A minibinder for sepiapterin reductase

An exposed strand edge offers backbone groups that need hydrogen-bond partners, while the nonpolar side chains around it need shelter from water. This site on sepiapterin reductase from Percomorphaceae poses both problems at once.

Target sequence, possibly a single domain: MGADLGRVMCIITGASRGFGRALVREMPRLLKPRSVLVLVARSGDELRTLQAELSESETSKASLLAELVVADLAQMEGLESVVRKSKEAFSEDIDHIILINNAGTT

Starting 80-residue minibinder: MKKEEAEKEFKKIIKLFKKEFKLKSSIEDYAIFAKQDEDGNWVFVYAFDLKRKIPKKVLKFLKKNPFKTPEEFYEKIKKQ

Co-folded model of the target and the binder:
């Protein structure tokens, strides 16, 4: 019996590398249509590559919004940027906010 | 980086989310899961319930069955 996470805004820090990147590739399989992925990393180029990959699945493009945030989370301004962008992408239909924090890499 | 140091850093962004989204849930201390990846980096997963609560059985399952890879994470969630 599979868990139903509902419609989710999923924020993934460290999304362009390592475990975070691998997770970004799997998360669409768990998300309902109109869920939001907020992908956070320091490399805009790597984030755009991930976005293009997600768009190629077409189902994700039609039903899943990927918001890209280029930010340095060692800085308060970077943290504030993530939250601001998430709020801009947020909708009243979101059942859960899931935050996946991939430490602490620089 | 030690687990405690990573958790402290992640709580900064959690605090901001609680403030800006006016989260009512007490799930801010609600780490579903924490683990080290293959490179030794800590991964923390937190959930904030808005309109629905994550079922307790799912949370209990995830705590008993930590995943090592994203594929395992998907498979474990799917089985719940």

The binder's second strand pairs with target I97 through A103. Its first helix lies against target L79, V82 and V83, and its second against target F19 through L30. All structures and binding outcomes here are computational estimates, and none has been measured. Each round alters the template, the best binder so far, and is judged against it.

Round 1. The replacements K to Y at position 35, Y to F at position 46 and F to H at position 48 are predicted to strengthen binding. On the binder's strands, Y35 settles against target F19 and F46 adds packing against target L99. Binder H48 keeps the backbone hydrogen bond to target I97 but gives up the packing. The added nonpolar contact may outweigh that loss, and all three enter the template.

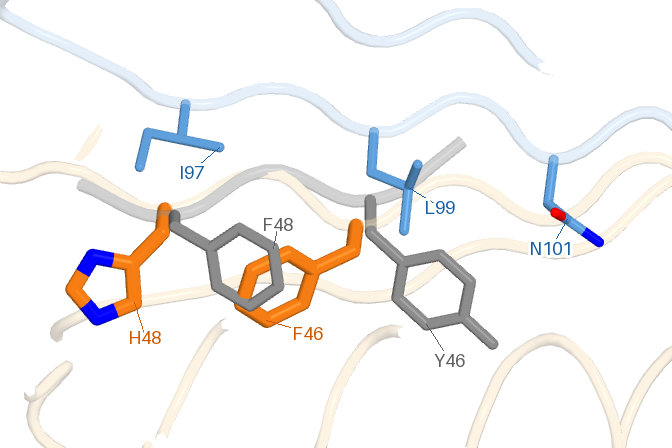
Y to F at position 46 and F to H at position 48, old side chains gray and new orange, with target I97, L99 and N101 in blue. In every panel, a dashed line is a polar contact in that particular model; a bond that most other predictions lack is treated as absent in the text.

Round 2. With L to F at position 23 and Y to R at position 35, predicted binding is weaker. The new loop phenylalanine rests on target I97, but arginine abandons target F19, which may cost more than the loop gains.

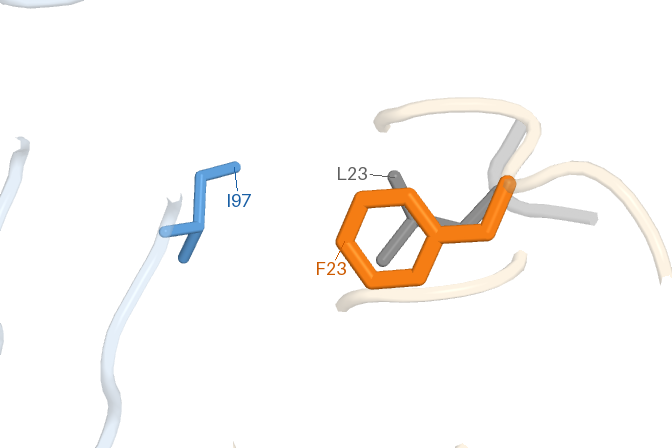
L to F at position 23, beside target I97.

Round 3. Changing D to S at position 49 and P to V at position 70 is computed to be favorable. Serine loses a hydrogen bond to target H96, and valine, in the second helix, meets target E26 where proline met F19, A22 and L23. The benefit may be indirect, since binder F61 now reaches target L5 and L30. Both replacements are carried forward.

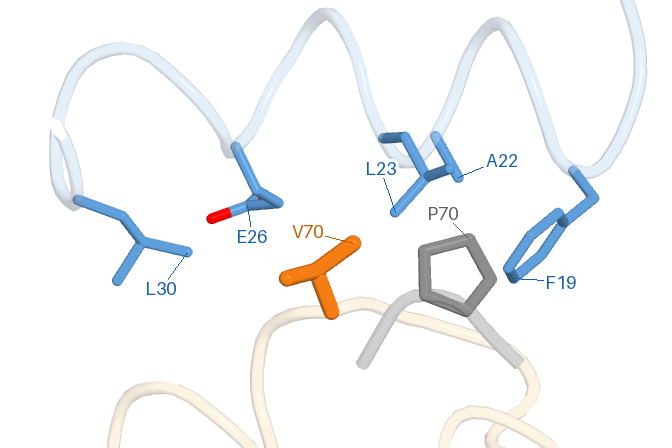
P to V at position 70, with target F19, A22, L23, E26 and L30.

Round 4. Together, E to W at position 9, F to I at position 21 and A to E at position 47 are predicted to destabilize the complex greatly. No reliable bound arrangement emerges. In the template, E9 hydrogen-bonds to target N101 and F21 lies among target S86, K87, F90 and I97. Losing either interaction, or adding charge to the pairing strand, could be responsible.

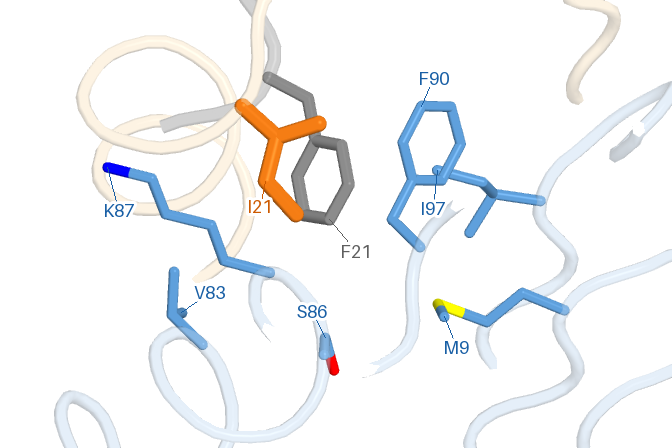
F to I at position 21, with target S86, K87, F90 and I97.

Round 5. A variant with I to M at position 14, K to L at position 68, V to L at position 70 and Y to Q at position 74 is predicted to bind more weakly. Binder L70 finds target F19, but glutamine loses the tyrosine's contacts with target R29 and L30, and binder F61 leaves target L5 and L30. Uncovering these leucines is a plausible cause.

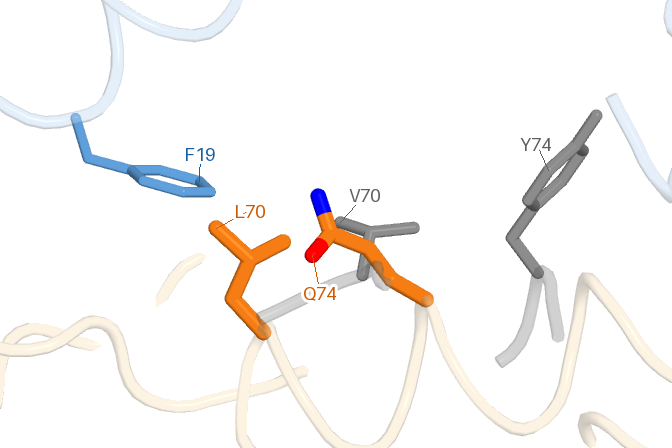
V to L at position 70 and Y to Q at position 74 near target F19, with the old binder overlaid on the new pose.

Round 6. Combining M to P at position 1, L to Y at position 16, F to Y at position 21 and L to N at position 50 is computed to be highly unfavorable. The binder cannot be placed with confidence. Template L16 covers target L79 and V83, while binder F21 and L50 share target F90 and I97, nonpolar surfaces that probably accept hydroxyl and amide groups poorly.

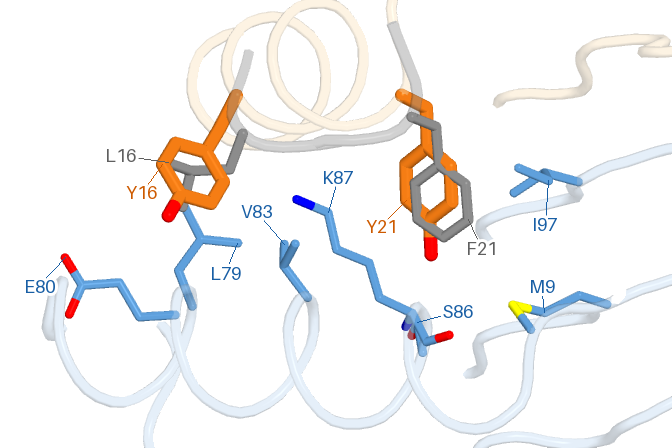
F to Y at position 21 and L to Y at position 16, with target L79, V83, K87 and I97.

Round 7. After F to Y at position 10 and P to A at position 55, predicted binding is much weaker. Tyrosine stays on target L99 but leaves N101, and alanine loses the proline's contact with target H96. The binder's loop also forfeits a backbone hydrogen bond and a salt bridge to target D95. Either a poorly accommodated hydroxyl or a looser loop could explain this.

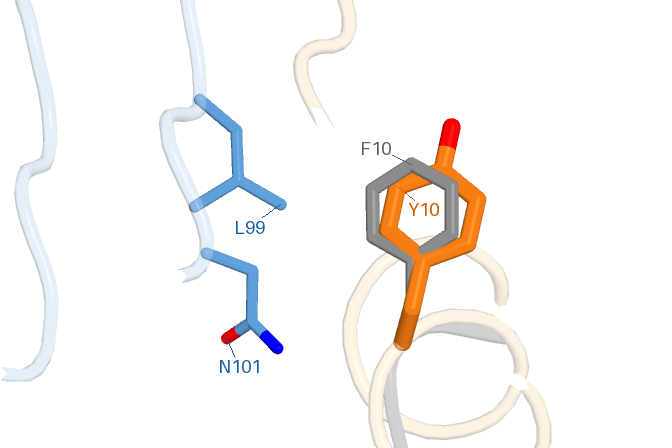
F to Y at position 10, beside target L99 and N101.

Round 8. The replacements A to L at position 6, D to L at position 37, L to E at position 62 and I to V at position 77 leave predicted binding about the same. Binder L6 gains contact with target N101 through A103, while binder E62 loses the leucine's hold on target I98. These effects may cancel, and the template stays.

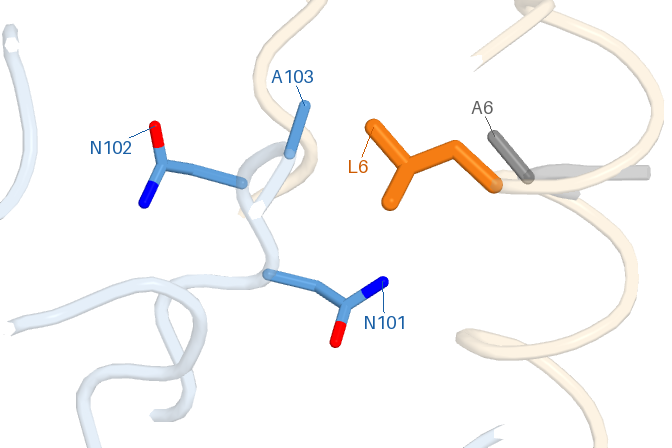
A to L at position 6, with target N101, N102 and A103.

Round 9. Changing A to D at position 47 and F to M at position 61 is predicted to weaken binding. Aspartate hydrogen-bonds to target H96, but methionine does not replace the ring on target L5 and L30, and binder R52 loses its salt bridge to target D95. The new bond apparently cannot compensate.

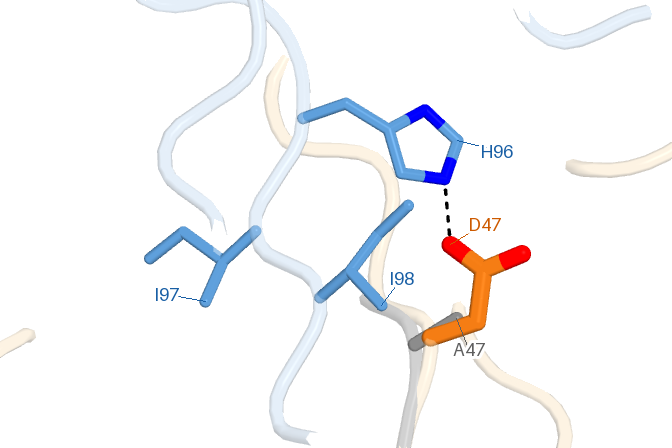
A to D at position 47, with target H96, I97 and I98.

Round 10. The set K to Q at position 12, I to V at position 13 and K to E at position 53 is computed to be unfavorable. In the first helix, glutamine still touches target L79, but the shorter valine no longer reaches target V82. Glutamate also adds negative charge to a loop facing target D95, so both packing and electrostatics may contribute.

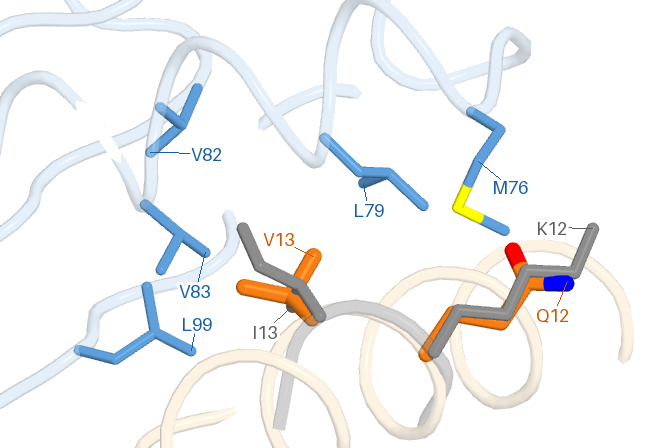
I to V at position 13 and K to Q at position 12, with target L79, V82 and L99.

Round 11. With M to E at position 1, F to L at position 17, F to Q at position 44 and K to I at position 78, predicted binding is essentially unchanged. Leucine keeps target I11 and V83 covered and trades V82 and S86 for L99. Glutamine preserves backbone pairing with target N101 and adds a hydrogen bond to it. Both positions appear tolerant, but nothing is adopted.

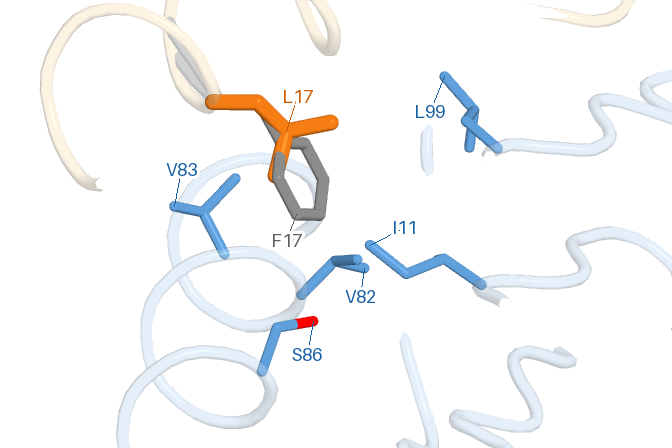
F to L at position 17, among target I11, V82, V83, S86 and L99.

Round 12. Introducing R to L at position 52, V to A at position 58 and E to K at position 71 is predicted to destabilize the complex. Leucine lies against target D95 and H96 but cannot form the arginine's salt bridge. Binder A58 and F61 both fall short of target L5, so lost nonpolar burial is another possible cause.

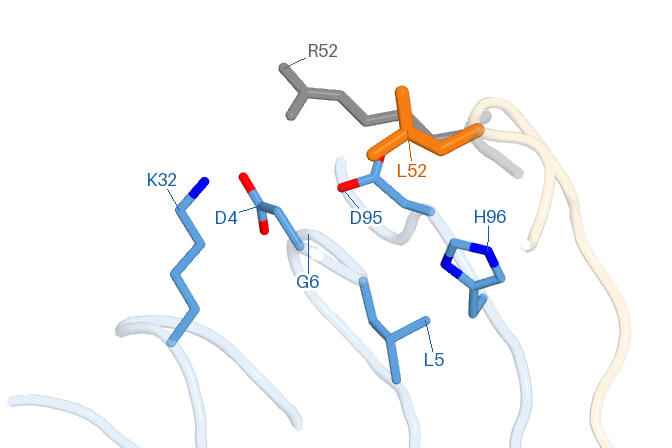
R to L at position 52, with target L5, D95 and H96.

Round 13. The design bearing F to L at position 44, V to M at position 45 and K to H at position 51 is predicted to bind more weakly. Strand pairing persists and methionine adds contact with target I98, but histidine loses the lysine's salt bridge to target D93. That may matter, as may the lost hydrogen bond from binder E9 to target N101.

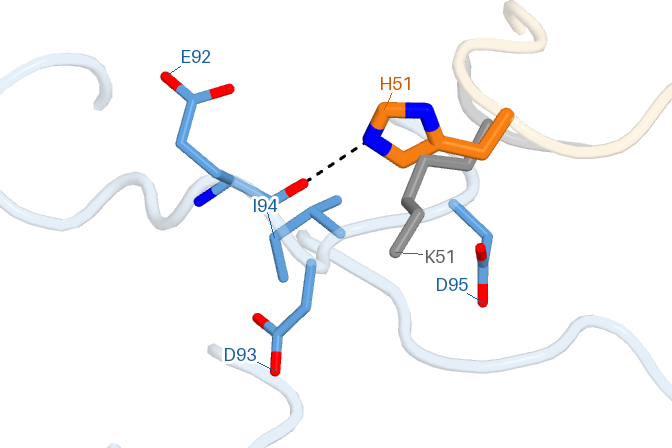
K to H at position 51, beside target E92 through D95.

Round 14. Changing L to F at position 16, F to Y at position 44 and Y to R at position 74 is computed to be roughly neutral. Phenylalanine extends to target M76, tyrosine keeps the backbone bond to target N101, and arginine exchanges target R29 and L30 for E26. Contacts shift without evident profit, and the template is kept.

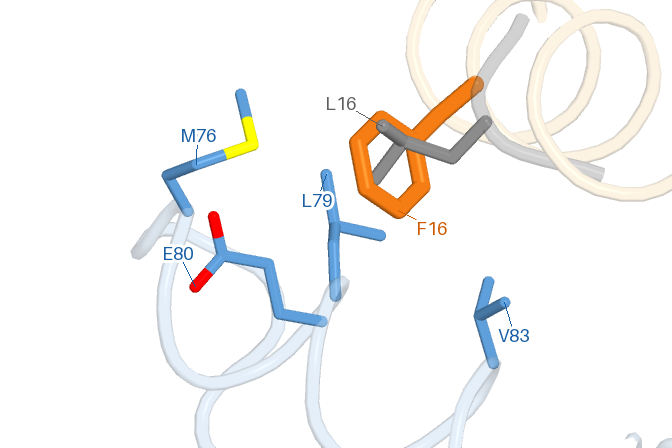
L to F at position 16, with target M76, L79, E80 and V83.

Round 15. Predicted binding after M to W at position 1, K to V at position 12 and F to M at position 73 hardly differs from the template's. The binder's first residue moves from target A103 to G104, valine adds target M76 to L79, and methionine takes over on target L30. These seem to be equivalent ways of covering the surface, and none is retained.

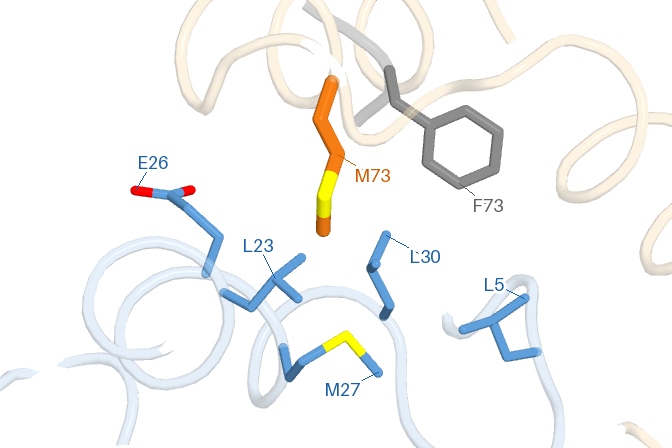
F to M at position 73, with target E26, M27 and L30.

Round 16. The pair H to Y at position 48 and I to L at position 77 is predicted to weaken binding. Tyrosine keeps the backbone bond to target I97, and leucine reaches target L5 as binder V58 leaves it. Binder L50 and P55 both withdraw from target H96, suggesting a less well seated loop.

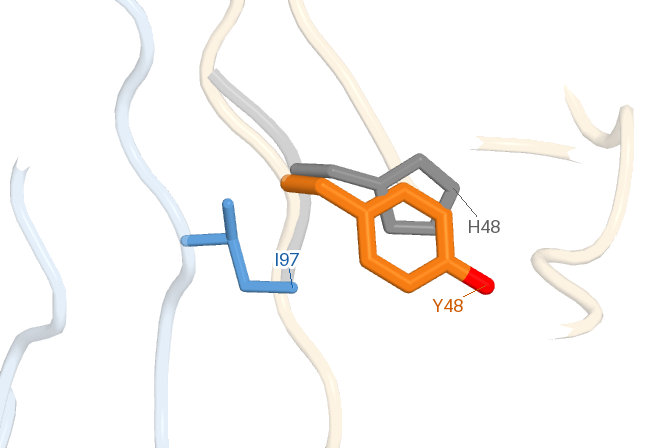
H to Y at position 48, beside target I97.

Round 17. Together, K to G at position 22, F to Y at position 46 and I to N at position 54 are computed to be unfavorable. Tyrosine meets target L99 as phenylalanine does, so its contacts offer no explanation. The loop is a likelier source: asparagine only grazes target H96, and binder K51 loses its backbone bond to target D95.

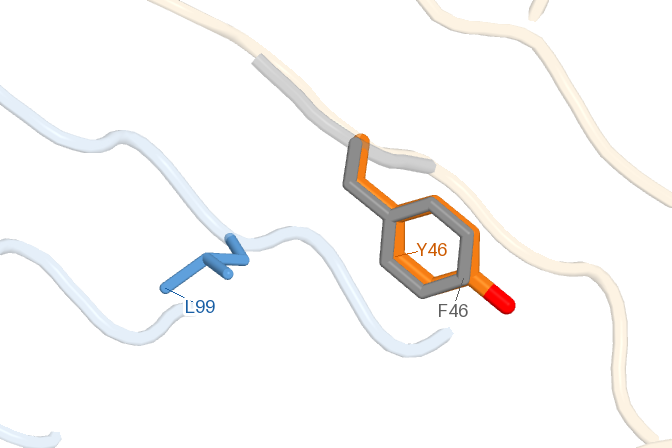
F to Y at position 46, beside target L99.

Round 18. A variant with A to K at position 6, E to Q at position 9, P to L at position 66 and F to K at position 73 is predicted to bind far more tightly. In the first helix, K6 hydrogen-bonds to the backbone of target N102 and A103, and binder Q9 to that of target L73. In the second, L66 covers target L23 and M27 where proline made no lasting contact, and binder K73 leaves target L30 for a salt bridge with target E26, despite the like charge of nearby R29. Their contributions cannot be separated, and all four join the template.

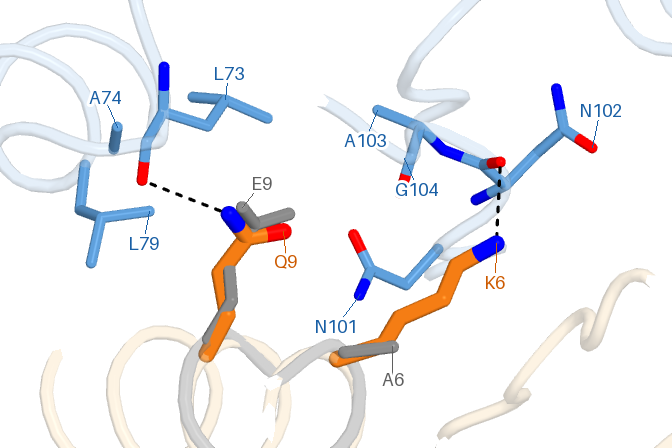
E to Q at position 9 and A to K at position 6, with target L73, N101, N102 and A103.

Round 19. Reverting L to P at position 66 and V to P at position 70 is predicted to destabilize the complex. Position 66 releases target L23 and M27, and position 70 keeps target A22 while losing F19, L23 and E26. At least one of these aliphatic residues thus appears to matter, through packing or through the helical hydrogen bonding that proline interrupts.

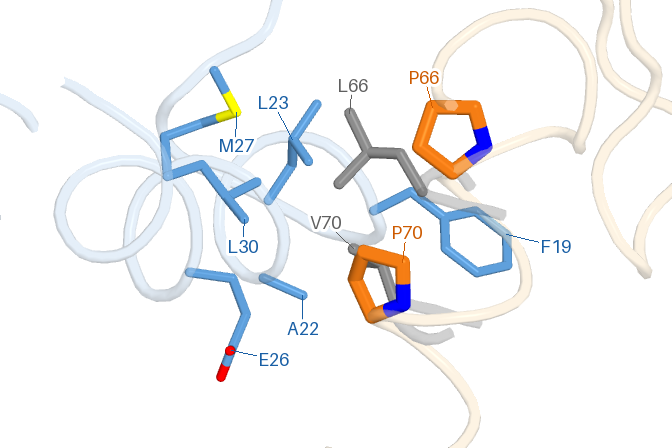
V to P at position 70 and L to P at position 66, with target F19, A22, L23, E26 and M27.

The best design is the template from round 18, which also carries the replacements of rounds 1 and 3. Its interface is modelled with confidence, and its predicted binding is much stronger than that of the starting design.

Final sequence: MKKEEKEKQFKKIIKLFKKEFKLKSSIEDYAIFAYQDEDGNWVFVFAHSLKRKIPKKVLKFLKKNLFKTVEEKYEKIKKQ

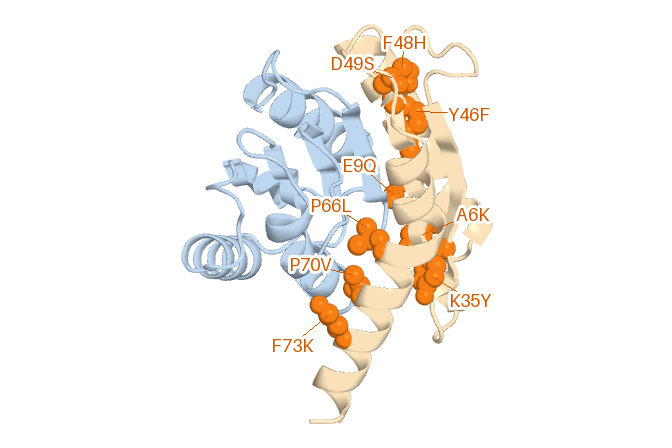
The final complex, target pale blue and binder pale orange, with side chains that differ from the start as orange spheres.

The predictions favor a paired strand flanked by nonpolar packing, although every preference is inferred from grouped replacements. Binder positions 44, 46 and 48 pair through their backbones with target N101, L99 and I97, and position 44 accepts either an aromatic or an amide side chain. On the first helix, the favored pattern is phenylalanine at 10 and 21, isoleucine at 13, and leucine or phenylalanine at 16 and 17. On the second, it is valine at 58 and phenylalanine at 61 over target L5, with aliphatic residues at 66 and 70 around target L23.

Polar groups are favored where they find partners: hydrogen-bond donors at binder positions 6 and 9 for the target backbone, and lysine at 73 for target E26. The binder's loop does best with nonpolar residues at 50 and 54 against target H96 and basic ones at 51 and 52 near the target's acidic loop. The predictions disfavor combinations that add hydroxyls at 10 or 21, put an acid at 47, restore prolines at 66 and 70, or pull the loop away from target D95 and H96.